# Side-chain swaps in a minibinder against an Amycolatopsis DUF1877 protein

The starting design is an 89-residue helical minibinder, and its target is a DUF1877 domain-containing protein from Amycolatopsis. Nothing here is measured in a lab: every structure and outcome is a computed prediction.

Target sequence: MGMCGAYLRVTPEELRELIEEPERYWTYAEKADGTERAMDIDKAWNALWFLAKRAGFEVDFVLGGTLLGEADSDGPPRYFIADQVRTVSAEMARTGFDRLLEGVELSELEAEGIYPSIWDEPDALDYVRGHYNELVTFFAEAAKAGEPVVTIIT

Starting design: RRRFRFYRRYFYKYSFKSIKRRFEKYYERFKDFPGVKEVFDYYMKKLEKFDDYDEPSEEENEEIYDLFEEFERFLIKIFLKYYLLNRLV

Binder helices 1 and 2 lie along the target's stretch from Glu110 to Ala124, which is mostly loop and rich in acids. Helix 4 crosses a more hydrophobic surface formed by target Met3, Trp45, Trp49 and Leu63. Each trial modifies the parent sequence, meaning the best design so far.

## Trial 1: p.Arg22Lys, p.Glu28Lys, p.Leu84Tyr

Under these swaps, the predicted interface becomes stronger. On helix 4, Leu84 packs against target Leu67 and Pro76; tyrosine also reaches Leu63, Ala71 and Arg78, and hydrogen-bonds to Arg78 and the Leu63 backbone. Binder Lys22 keeps arginine's bonds to target Ser117 and Asp120, while position 28 makes no lasting contact. The tyrosine plausibly contributes, though it is not isolated. All three swaps carry forward.

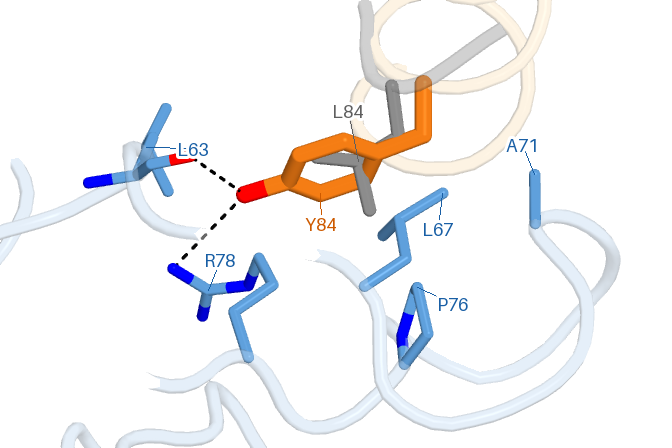
The p.Leu84Tyr swap, old side chain gray and new orange, with target Leu63, Leu67 and Arg78 in blue. The close-ups each come from a single predicted structure, whose polar contacts are dashed; the text counts only contacts that most of the models share.

## Trial 2: p.Tyr10Leu, p.Lys25His, p.Lys77Leu, p.Leu88Lys

With these swaps, predicted binding holds steady. The binder loses Tyr10's hydrogen bond to target Asp123, the salt bridges from Lys25 and Lys77 to target Glu110 and Asp74, and Leu88's contact with target Ala71. These links appear dispensable, perhaps because water competes for exposed polar groups. The parent stays.

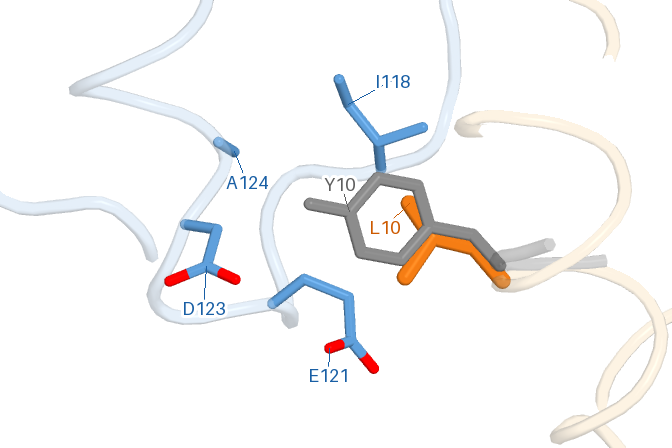
The p.Tyr10Leu swap beside target Ile118, Glu121 and Asp123.

## Trial 3: p.Tyr7Leu, p.Lys22Asp, p.Leu80Ile, p.Lys81Glu

According to the prediction, these swaps make the binder far worse at holding the target. The variant cannot be placed reliably, so its contacts are unknown. Binder Asp22 might repel target Asp120, and Leu7 cannot reproduce tyrosine's hydrogen bond to target Tyr127. The parent stays.

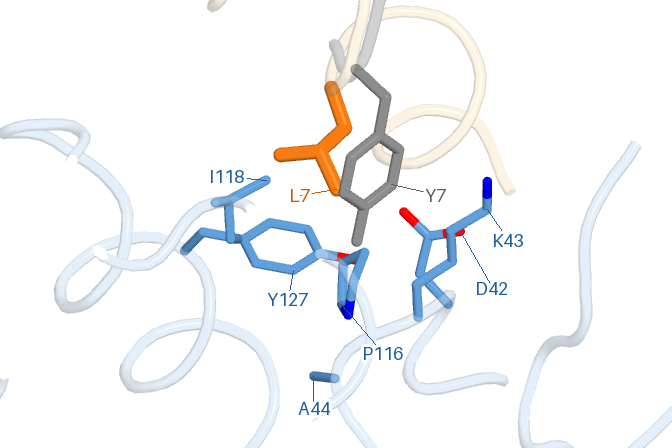
The p.Tyr7Leu swap near target Pro116, Ile118 and Tyr127.

## Trial 4: p.Phe6Tyr, p.Arg29Val, p.Arg73Tyr, p.Tyr84Leu

Between the parent sequence and this variant, neither is predicted to bind better. Binder Leu84 loses tyrosine's hydrogen bonds and retains only target Pro76. Meanwhile, binder Tyr6 hydrogen-bonds to target Asp123 and Val29 adds packing against target Glu112, so gains may offset losses. The parent stays.

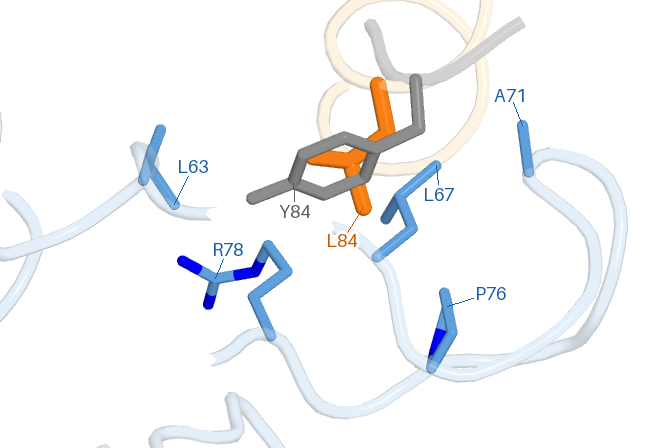
The p.Tyr84Leu swap among target Leu63, Pro76 and Arg78.

## Trial 5: p.Lys13Asn, p.Lys22Ser, p.Arg73Tyr

The predicted call here is reduced binding. Binder Ser22, short and uncharged, loses lysine's hold on target Ser117 and Asp120, a likely cause. Binder Tyr73 trades a hydrogen bond to the target's Gly2 backbone for broader packing, and Tyr7 loses several contacts. The parent stays.

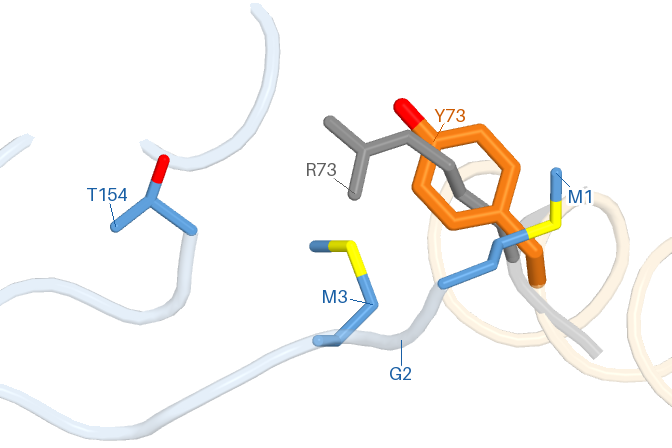
The p.Arg73Tyr swap against target Met1, Gly2 and Met3.

## Trial 6: p.Lys22Tyr, p.Glu72Val, p.Tyr83Trp, p.Tyr84Met

Under these swaps, the modelled interface becomes much weaker. Binder Tyr22 rests on target Ser117 but cannot form the Asp120 salt bridge, and Met84 lacks tyrosine's hydrogen bonds. Binder Val72 and Trp83 keep their predecessors' packing partners, which suggests that packing alone does not replace the polar links. The parent stays.

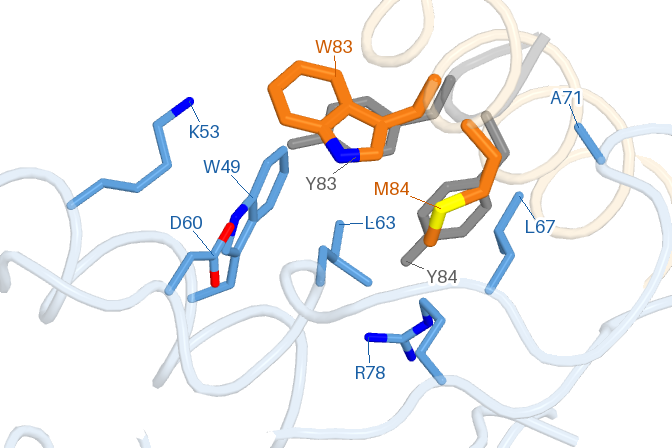
The p.Tyr84Met and p.Tyr83Trp swaps near target Trp49, Leu63 and Arg78.

## Trial 7: p.Tyr10Phe, p.Ser18Lys, p.Arg29Val, p.Phe30Tyr

With these swaps, predicted binding improves. On helix 2, Lys18 forms a salt bridge to target Asp120 where serine had no partner, plausibly suiting this acidic loop. Binder Val29 trades a backbone hydrogen bond for packing against target Glu112, Tyr30 grazes target Gly113, and Phe10 gives up the bond to target Asp123. Credit cannot be divided, and all four carry forward.

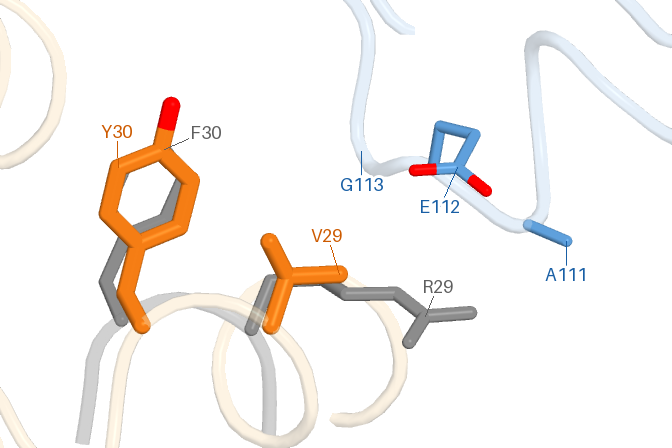
The p.Arg29Val and p.Phe30Tyr swaps beside target Ala111, Glu112 and Gly113.

## Trial 8: p.Phe4His, p.Arg9Gln, p.Phe68Leu, p.Arg73Tyr

The prediction leaves this variant no better or worse at holding the target. Binder positions 4 and 9 are marginal to begin with. Binder Leu68 loses phenylalanine's contact with target Ser117, while Tyr73 keeps target Met3 and adds Met1. These sites seem tolerant, and the parent stays.

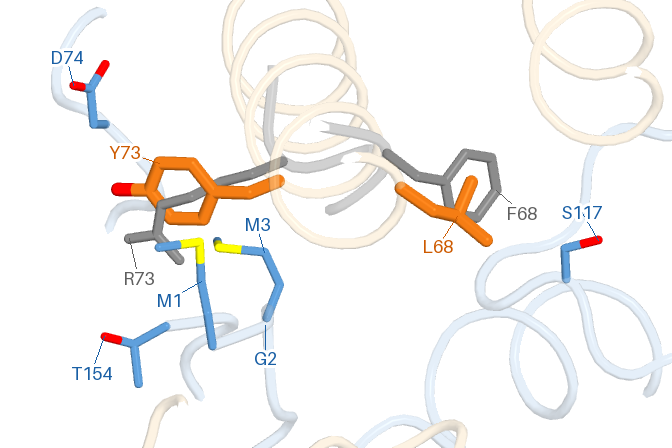
The p.Arg73Tyr and p.Phe68Leu swaps with target Met1, Met3 and Ser117.

## Trial 9: p.Phe6Met, p.Lys18Tyr, p.Glu69Phe, p.Tyr83Leu

Of the two designs, the parent sequence is the better predicted binder, and it stays. Binder Met6 keeps target Tyr127 but loses Ile118 and Asp123. Binder Leu83 loses target Trp49 and a hydrogen bond to Asp60, and Tyr18 reduces the salt bridge with target Asp120 to a hydrogen bond and packing. Any of these could contribute.

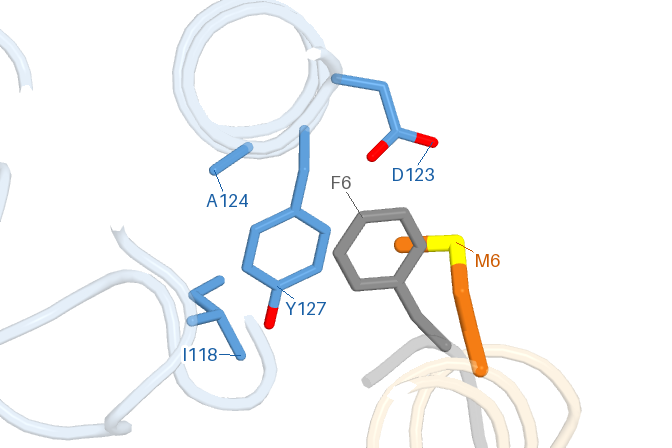
The p.Phe6Met swap near target Ile118, Asp123 and Tyr127.

## Trial 10: p.Phe6Trp, p.Tyr14Phe, p.Ile76Thr, p.Arg87Glu

These swaps are predicted to reduce binding. Despite its larger ring, binder Trp6 retains only target Tyr127. Binder Phe14 loses a hydrogen bond to target Glu121, Thr76 loses target Tyr115, and Glu87 cannot donate arginine's hydrogen bonds to the target backbone at Leu63 and Gly65. The losses are widespread, and the parent stays.

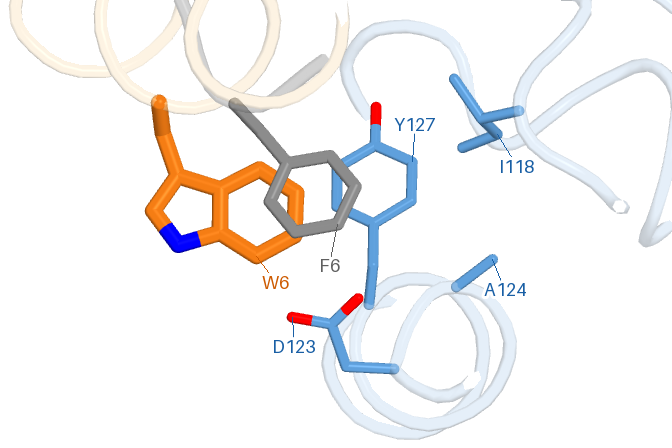
The p.Phe6Trp swap near target Ile118, Asp123 and Tyr127.

## Trial 11: p.Arg2Pro, p.Lys22Arg, p.Tyr83Asn

Under these swaps, the computed interface becomes much weaker. Binder Asn83 loses target Trp49 and Asp60, and neighboring Tyr84 slips off target Leu63, suggesting that the two rings support each other. Binder Arg22 bridges to target Glu121 instead of Glu110, and Pro2 loses a salt bridge to target Glu134. The parent stays.

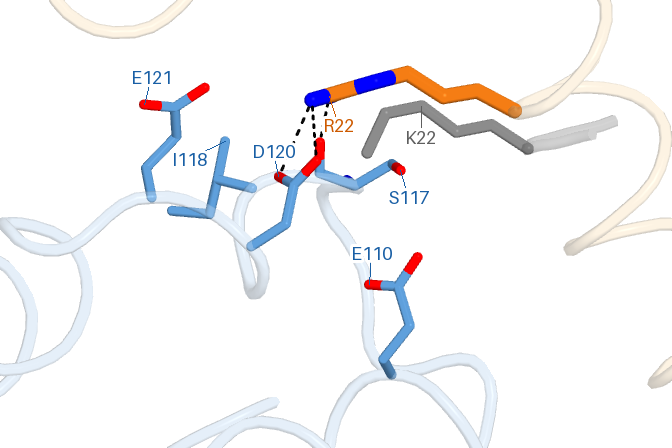
The p.Lys22Arg swap among target Glu110, Ser117, Asp120 and Glu121.

## Trial 12: p.Arg1Lys, p.Glu72Thr, p.Tyr83Asn

With these swaps, predicted binding weakens. Binder Asn83 again keeps only target Leu63, probably being too small to cover Trp49. Binder Thr72 loses glutamate's hydrogen bond to the target's Ser117 backbone, and Lys1 loses a salt bridge to target Asp40. The parent stays.

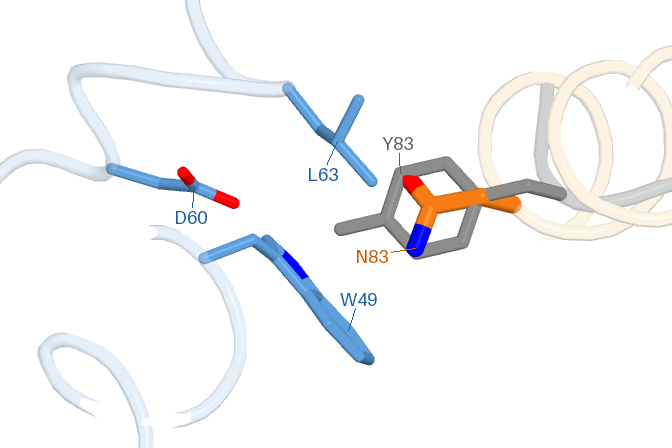
The p.Tyr83Asn swap beside target Trp49, Asp60 and Leu63.

## Trial 13: p.Phe4Arg, p.Arg9His, p.Phe10Lys

According to the prediction, this variant holds the target about as well as the parent, which stays. On helix 1, Arg4 gains a salt bridge to target Glu134, and Lys10 gains bridges to target Glu121 and Asp123. The contacts do not explain the lack of benefit.

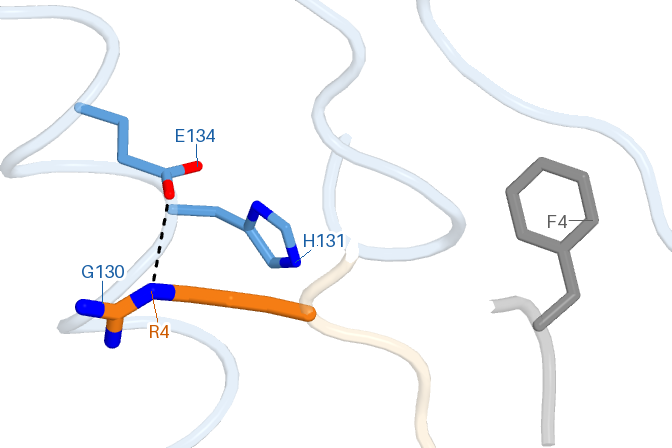
The p.Phe4Arg swap near target His131 and Glu134, with the old binder overlaid on the new pose.

## Trial 14: p.Lys22Arg, p.Tyr84Leu

Between parent and variant, the better predicted binder is the parent, which stays. Both swaps restore starting residues. Binder Arg22 keeps the bridge to target Asp120 but loses Glu110, and Leu84 loses target Leu63 and Arg78. This supports the Lys22 and Tyr84 pair without separating their effects.

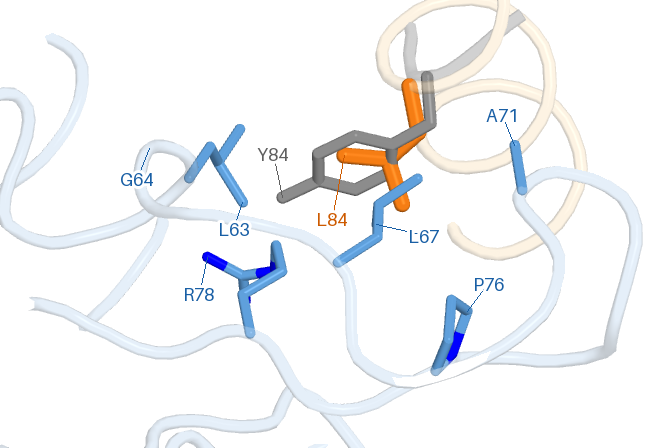
The p.Tyr84Leu swap among target Leu63, Leu67, Pro76 and Arg78.

## Trial 15: p.Phe4Trp, p.Ile76Ala

The predicted call is no change in binding. Binder Trp4 finds no lasting partner. Binder Ala76 still touches target Met3, Trp45 and Tyr115, and Leu80 now reaches target Trp45, perhaps making up for the lost bulk. The parent stays.

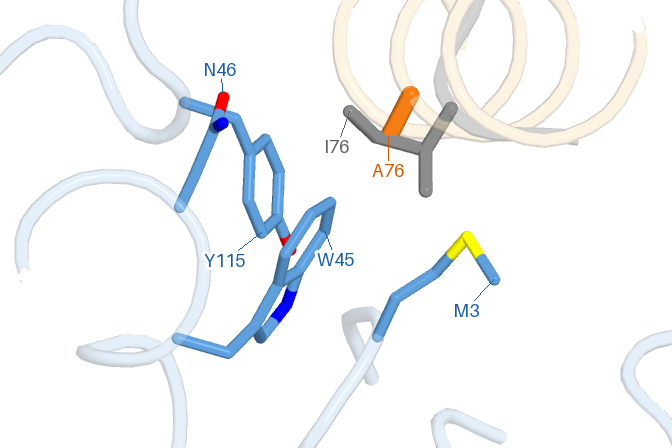
The p.Ile76Ala swap against target Met3, Trp45 and Tyr115.

## Trial 16: p.Tyr12Ser, p.Ile76Met

Under these swaps, the predicted interface becomes stronger. Binder position 12 stays clear of the target, and Met76 keeps isoleucine's partners, target Met3, Trp45 and Tyr115. Flexible methionine may fit better, but the contacts do not establish this. Elsewhere, binder Phe10 gains target Tyr127, and Tyr30 bonds to the target's Gly113 backbone. Both swaps carry forward.

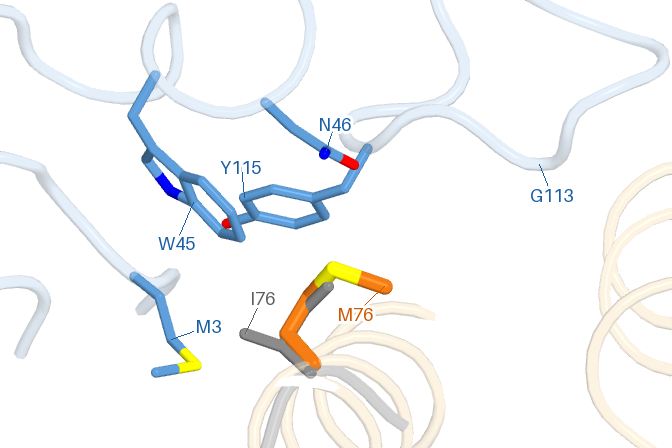
The p.Ile76Met swap against target Met3, Trp45 and Tyr115.

## Trial 17: p.Tyr42Lys, p.Val89Gln

With these swaps, predicted binding holds steady. Binder positions 42, on helix 3, and 89, at the chain's end, have no lasting target contact before or after, which fits the result. The parent stays.

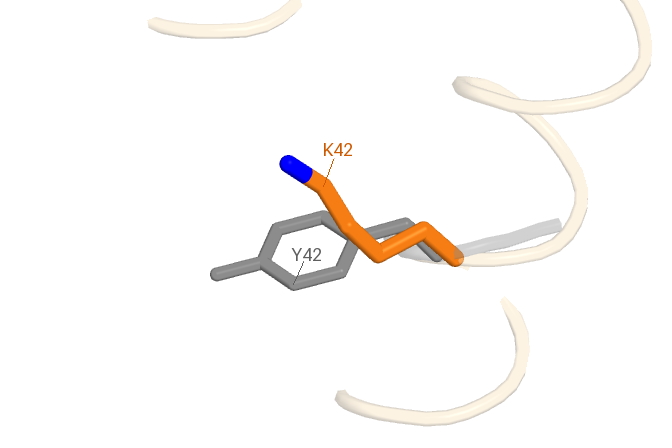
The p.Tyr42Lys swap, with no target residue close enough to show.

## The final design and what the target wants

The best design comes from trial 16 and combines the swaps of trials 1, 7 and 16. It is predicted to bind far better than the start, with a confidently modelled interface.

Final design: RRRFRFYRRFFSKYSFKKIKRKFEKYYKVYKDFPGVKEVFDYYMKKLEKFDDYDEPSEEENEEIYDLFEEFERFLMKIFLKYYYLNRLV

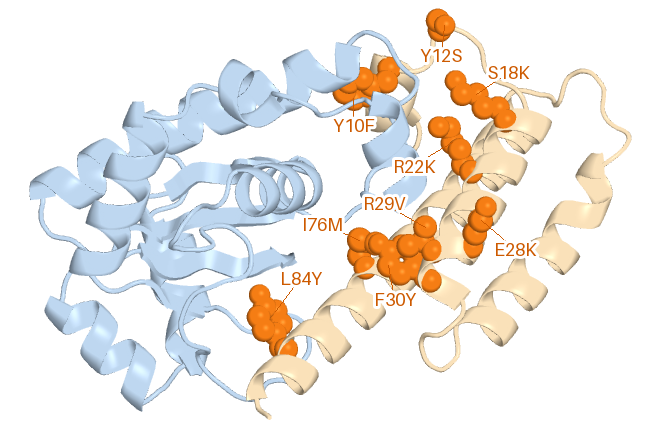
The final complex, target pale blue and binder pale orange, with side chains that differ from the start as orange spheres.

Although the swaps always come in groups, the predictions favor a consistent pattern. Facing the target's acidic loop, they favor binder lysines at 18 and 22 for Asp120, and Glu72 for the Ser117 backbone. On helix 1, they favor Phe6 and Tyr7 over target Pro116 and Ile118.

Along helix 4, they favor nonpolar Met76, alongside Phe79 and Leu80, against target Met3, Trp45, Trp49 and Leu63. Binder Tyr83 covers target Trp49, while Tyr84 combines packing with hydrogen bonds to the target's Leu63 backbone and Arg78.

The predictions argue against replacing binder Lys22 or Tyr83, since every variant that does so fares worse. Extra salt bridges from binder positions 4 and 10 bring no predicted benefit.